# Substitutions in a minibinder for a putative pterin-4-alpha-carbinolamine dehydratase

The target is a putative bacterial pterin-4-alpha-carbinolamine dehydratase.

Target sequence: MEPSGRAHIQPGRDTMTHPEPLAERHCSPCHGETPLATDSERQQWLAELQDWSIGGDHHLVRKFGFPDFLLALAHVQQIGELAEQLGHHPDLSLGWGRVEVKIFTHAVDGLTELDFILAARIDQLSGSK

Starting binder: SSEAEFLRELRRYLKMGYIAKIDKDGTIHDKPSDDLSKYIPVYIEYGDETYKAYILTKKEFIEKLKNQ

Structure prediction before any mutation:
């Protein structure tokens, strides 16, 4: 039986001991060969997000509430601009004083890193705080 | 901050051509554009009905207001 302790392996001259937060990452738009997020990645990345959940092991979802239509509309407009900048677009629902955002990657019919990047950037918007 | 204000703003956006209607069978007959740099596809929920609509980006919305 191996002991529970292990040797610590120091990275060499690589500066990537602490990967950047999701909201700061950059990723090319996804295609059919883009890897699905693993279960470990999903849990790790979900922990960086605010009030998102994973539905059916397939998509991220977050609901937002607002006092009126104009604030909800402004949030939709902020999300749309951000999605266009990333080249990655969520499904958006707008009702009286509410917005629902669903994110997944259609090319692979599931969750990728870009889905989590978009969610993290949405969390940074003023309408998300 | 009221339902009446919501309906007034919705009617205003429809009059200005910013929102495409989806008829009751869910088909959009008059898309404004496929250009996602100008339009944001959304589902709009009103009463018991859901519409597919295209909302102008903030930039395009402001540009339209300047030309009125």

All structures and changes in binding described here are computed predictions, not measurements.

## Leu36Lys and Ser37Lys

With Leu36Lys and Ser37Lys, binding is expected to stay level with the starting design, which remains the current lead. Neither loop position makes lasting contact with the target before or after, which may be why the added charges are tolerated.

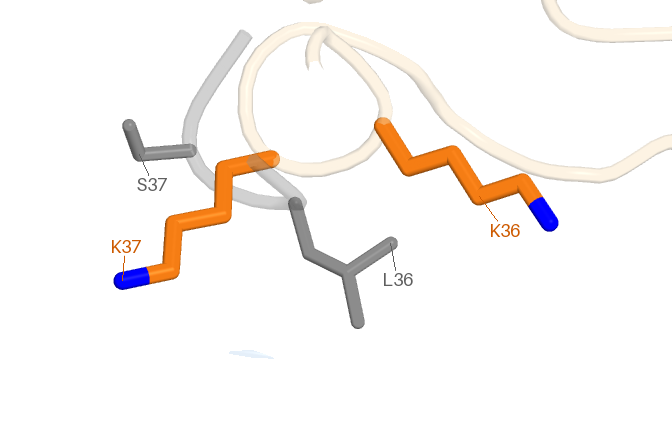
Leu36Lys and Ser37Lys, with the old binder laid onto the new pose, old side chains gray, new ones orange and no target residue (otherwise blue) close enough to draw. These views use one predicted model apiece and draw its polar contacts as dashes; the text goes by what most predictions agree on, which may be fewer bonds.

## Ser2Ile and Tyr43His

Ser2Ile plus Tyr43His is predicted to be about equivalent to the current lead, so neither is kept. Binder position 2 trades a backbone hydrogen bond to the target's Trp96 for packing against it. His43, like the tyrosine, pairs its backbone with target Leu92 and Leu94 and rests against Ser93.

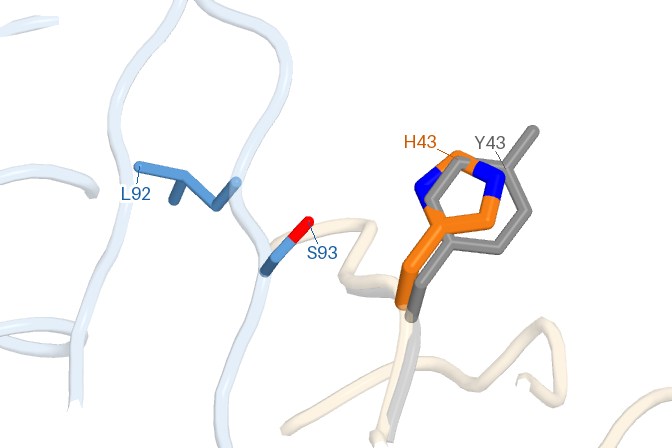
Tyr43His beside target Leu92 and Ser93.

## Glu45Leu and Ile55Trp

Versus the current lead, the candidate with Glu45Leu and Ile55Trp is modelled as a far weaker binder. In the lead, Glu45 forms a salt bridge with target Arg98, and Ile55 sits against target Leu73. The candidate cannot be placed reliably, so its contacts cannot tell us which substitution hurts.

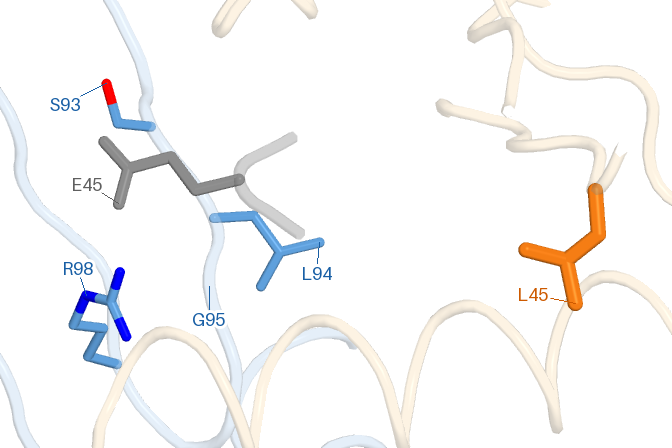
Glu45Leu, laid onto the earlier pose, with target Ser93, Leu94, Gly95 and Arg98.

## Glu9Val and Glu45Gln

Once Glu9Val and Glu45Gln are made, binding is expected to increase, and this candidate becomes the current lead. Position 9, in the binder's first helix, still touches target Phe69, and valine plausibly suits that ring better than a charged glutamate. Gln45 keeps the backbone hydrogen bond to target Leu94 but loses the salt bridge to Arg98, which therefore looks dispensable. Either substitution could account for the gain.

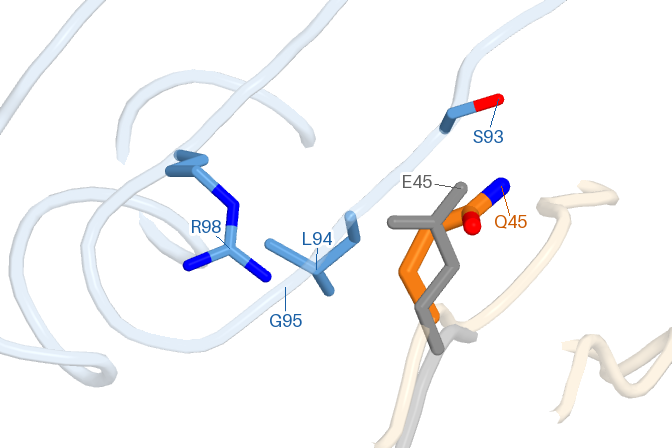
Glu45Gln with target Ser93, Leu94, Gly95 and Arg98.

## Tyr13Asp and Tyr43Asp

For Tyr13Asp with Tyr43Asp, the prediction is worse than for the current lead. The binder's Tyr13 lies against target Leu70 and Leu73, which the short, charged aspartate hardly reaches. Asp43 preserves the backbone pairing, so position 13 is the likelier cause, though this candidate does not separate the two.

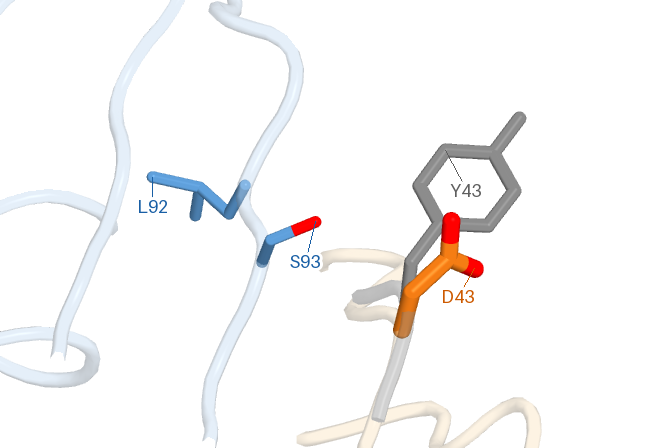
Tyr43Asp next to target Leu92 and Ser93.

## Ser1Ala and Thr57Tyr

Compared with the current lead, Ser1Ala plus Thr57Tyr is predicted to give the weaker binder. Ala1 picks up a contact with target Trp96. Where Thr57 only grazes target Gln77, Tyr57 lies across Gly80, Glu81 and Glu84 and hydrogen bonds to Glu84. These added contacts do not explain the decline.

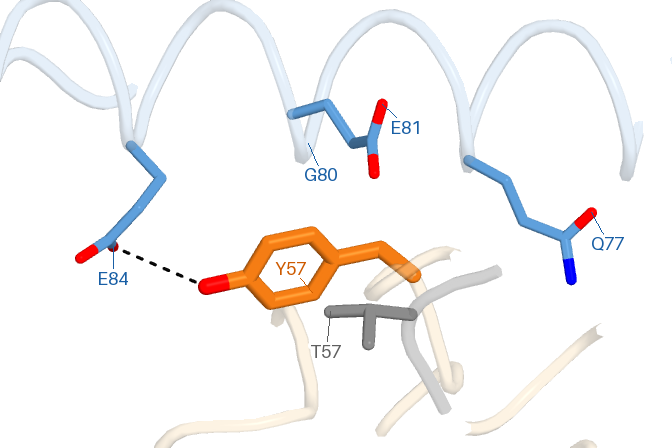
Thr57Tyr with target Gln77, Gly80, Glu81 and Glu84.

## Tyr43Trp and Ile44Val

With Tyr43Trp and Ile44Val, binding is expected to decrease relative to the current lead. Trp43 retains the tyrosine's contacts with the target strand, and Val44 brushes target Leu94 as the isoleucine does. The contacts offer no clear cause.

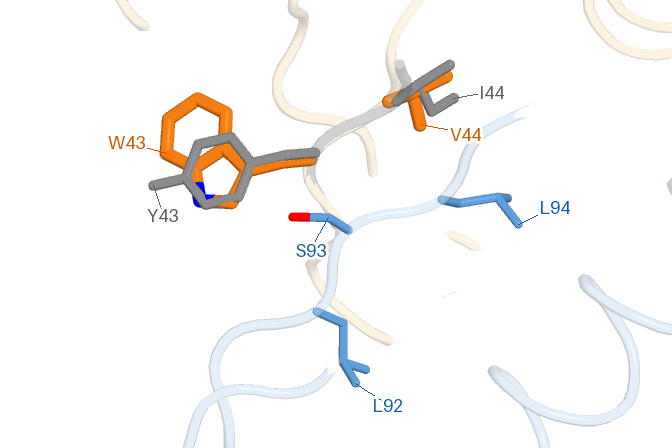
Tyr43Trp and Ile44Val alongside target Leu92, Ser93 and Leu94.

## Pro41Val

Pro41Val comes out far worse than the current lead in the prediction. Both residues only skim target Leu92, with valine also grazing Pro90. Elsewhere, the binder's Phe6, Ile40 and Ile55 lose their packing with target Gly95, Val76 and Leu73, respectively. Proline restricts the backbone, so it may hold the binder's third strand in a shape that supports those contacts.

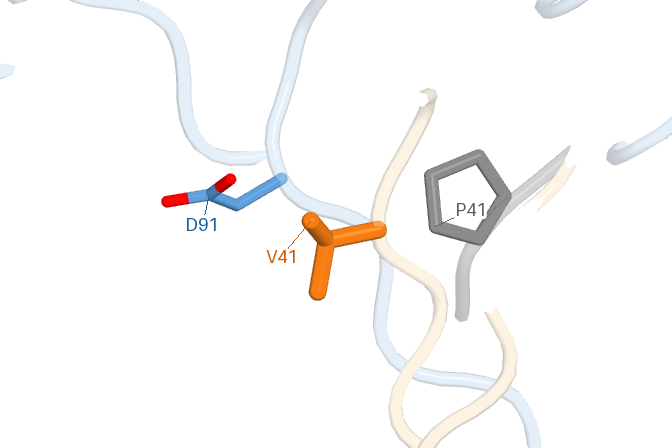
Pro41Val near target Asp91.

## Ile44Trp

Versus the current lead, Ile44Trp is computed to be a much weaker binder. Ile44 makes only light contact with target Leu94, and the tryptophan version finds no dependable binding position. A bulky indole may simply not fit here.

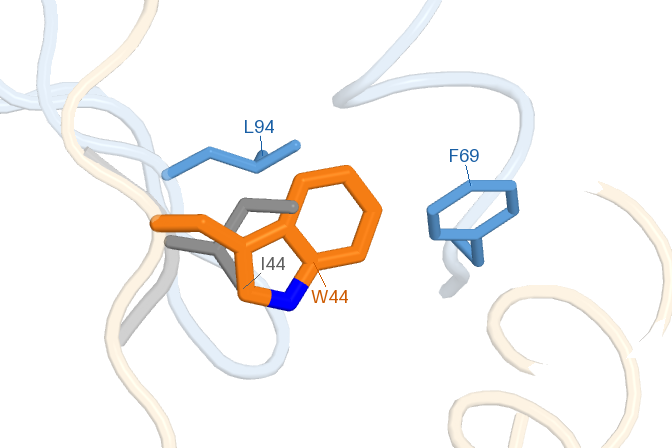
Ile44Trp with target Phe69 and Leu94.

## Phe6Leu and Tyr13Glu

After Phe6Leu and Tyr13Glu, binding is expected to fall far below that of the current lead. The binder's Phe6 nestles against target Phe69, Gly95 and Trp96, whereas Leu6 holds no lasting contact. Glu13 scarcely meets target Leu70 and Leu73, the tyrosine's partners. The binder shifts and makes other contacts, which apparently cannot replace those it loses.

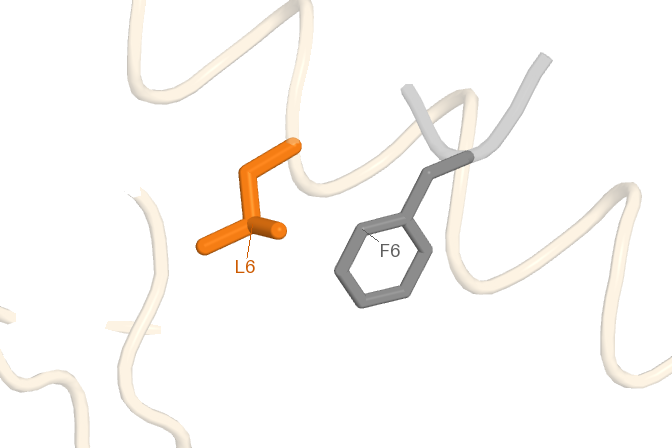
Phe6Leu, with the old binder laid onto the new pose and no target residue near enough to draw.

## Tyr13Val

Set against the current lead, Tyr13Val gets a worse prediction. Valine only grazes target Leu70 and Leu73, and the binder's Phe6 loses touch with target Gly95. This single substitution suggests that being nonpolar is not enough at position 13: the side chain also needs the reach of the tyrosine ring.

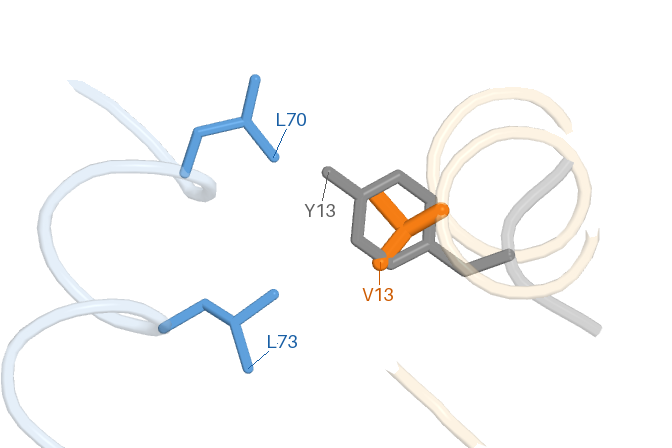
Tyr13Val facing target Leu70 and Leu73.

## Val9Ile

Versus the current lead, Val9Ile is predicted to be the stronger binder, and it is carried forward. Both side chains rest against target Phe69. The partner is unchanged, but isoleucine's extra carbon may fill the space beside the ring more completely.

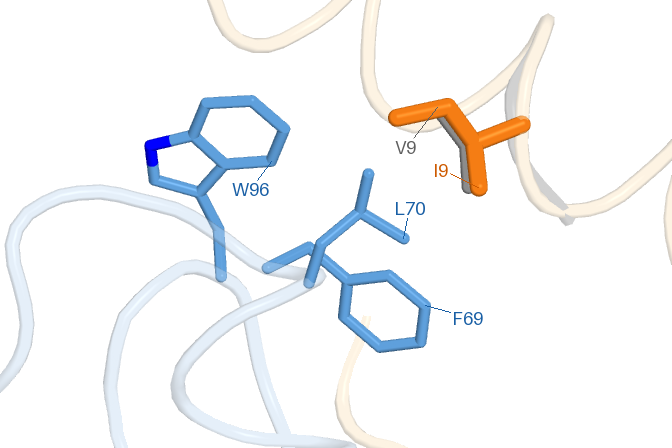
Val9Ile with target Phe69, Leu70 and Trp96.

## Leu56Gln

With Leu56Gln, binding is expected to drop sharply relative to the current lead. Leu56 makes a backbone hydrogen bond to target Gln77, while Gln56 keeps only a faint contact. Glutamine has the same backbone atoms, so the leucine side chain probably helps position this stretch of the binder's fourth strand.

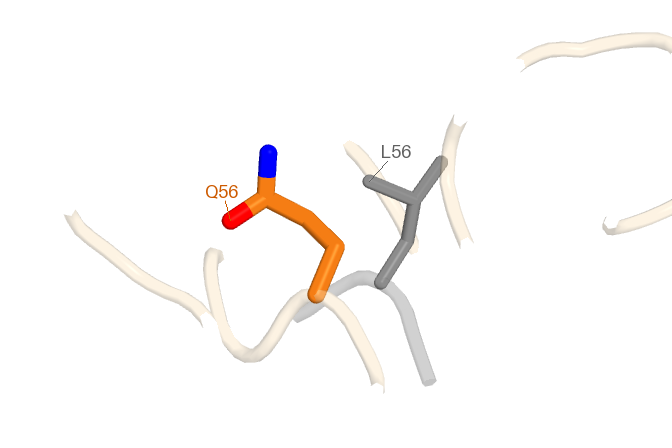
Leu56Gln, with no target residue close enough to draw.

## Ser2Ile and Phe6Ile

The computed result for Ser2Ile with Phe6Ile is far worse than for the current lead. Both original residues touch target Trp96, and the candidate has no trustworthy placement. Ser2Ile is tolerated in its earlier pairing, which points toward the loss of the Phe6 ring without proving it.

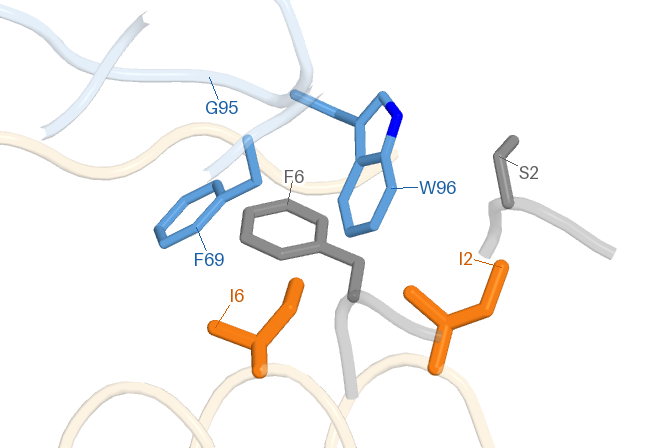
Phe6Ile and Ser2Ile with target Phe69, Gly95 and Trp96.

## Ile55Leu

Next to the current lead, Ile55Leu is modelled as a far weaker binder. Ile55 presses against target Leu73, but with leucine the arrangement of the complex becomes uncertain. The two side chains are isomers, so the position of the branch seems to matter, perhaps because isoleucine better suits a strand.

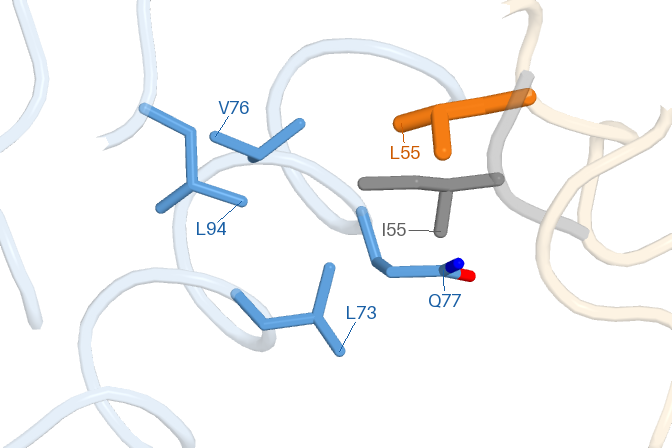
Ile55Leu among target Leu73, Val76, Gln77 and Leu94.

## Glu5Met and Val42Ile

Once Glu5Met and Val42Ile are introduced, binding is expected to decrease greatly relative to the current lead. In the lead, Glu5 touches target Trp96 and Val42 touches target Leu92. Crowding at position 42 is conceivable, but with paired substitutions and no reliable model of the complex, the cause stays open.

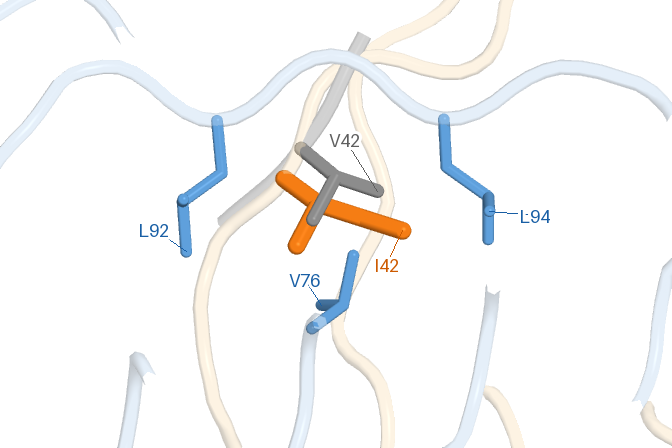
Val42Ile with target Val76, Leu92 and Leu94.

## Ala53Ile and Lys58Ser

Ala53Ile with Lys58Ser is predicted to be better than the current lead, and replaces it. Ile53 just reaches target Leu73, where alanine has no stable contact. Position 58 gives up packing against target Gln77 for a backbone hydrogen bond to Glu81.

The binder also shifts. Its Phe6, Ile9 and Tyr18 gain contacts with target Leu94, Trp96 and Leu70, respectively, while its Ser2 and Glu5 leave Trp96 and its Phe6 leaves Gly95. The benefit may come from this reseating, and neither substitution can be credited alone.

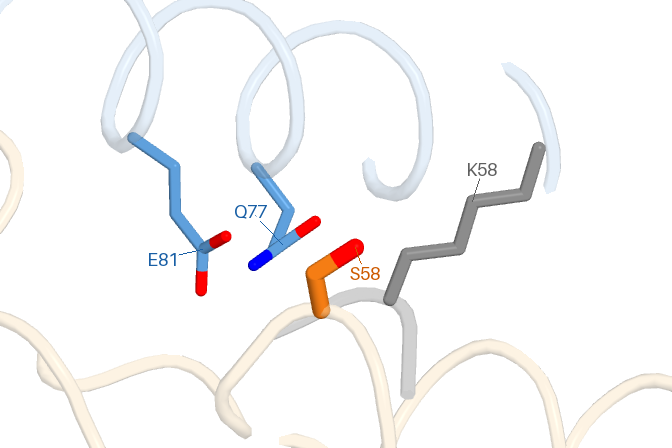
Lys58Ser with target Gln77 and Glu81, the old binder laid onto the new pose.

## Ile55Leu and Thr57Pro

Versus the current lead, the candidate with Ile55Leu and Thr57Pro is predicted to bind far more weakly. The lead's Ile55 leans on target Leu73 and Gln77, and its Thr57 skims target Gln77 and Glu81. The new contacts cannot be read with confidence. Ile55Leu is damaging on its own in the previous lead, so the proline's share is unknown.

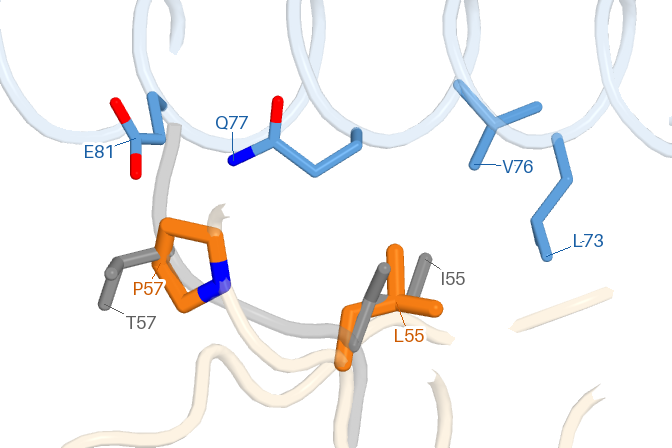
Ile55Leu and Thr57Pro, laid onto the earlier pose, with target Leu73, Val76, Gln77 and Glu81.

## Glu9Ile, Glu45Gln, Ala53Ile and Lys58Ser together

The best design overall carries these four substitutions. It is predicted to bind far better than the starting design, with a confidently modelled interface.

Final binder: SSEAEFLRILRRYLKMGYIAKIDKDGTIHDKPSDDLSKYIPVYIQYGDETYKIYILTSKEFIEKLKNQ

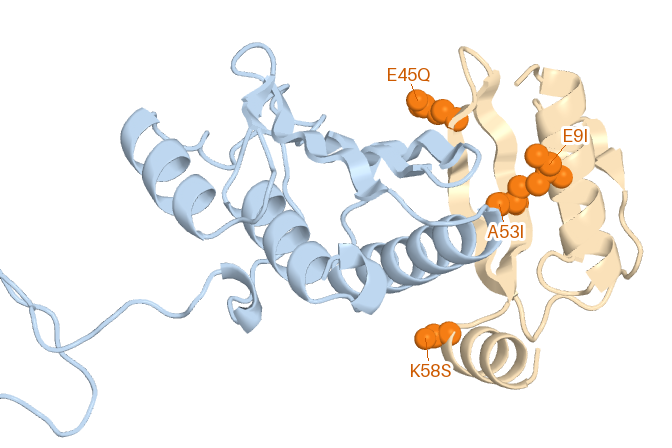
The final complex, with the target pale blue, the binder pale orange and side chains that differ from the start as orange spheres.

The predictions favor covering the target's nonpolar patch at Phe69, Leu70 and Leu73. On the binder's first helix, that means aromatic rings at positions 6 and 13 and isoleucine at 9. The binder's Leu10, Tyr18, Ile19, Phe61 and Leu65 also touch this patch, though no alternatives are tested there.

Backbone hydrogen bonds supply the polar side of the modelled interface. The binder's Gln45 pairs with target Leu92 and Leu94, its Leu56 bonds to target Gln77, and its Ser58, favored together with Ile53, bonds to target Glu81. A salt bridge to target Arg98 appears unnecessary.

In the binder's strands, the predictions favor keeping the nonpolar shapes of Pro41, Ile44, Ile55 and Leu56. They argue against removing that proline, putting a bulky ring at 44, moving the branch at 55 or making 56 polar, just as they disfavor smaller or charged replacements for the first helix's aromatic rings.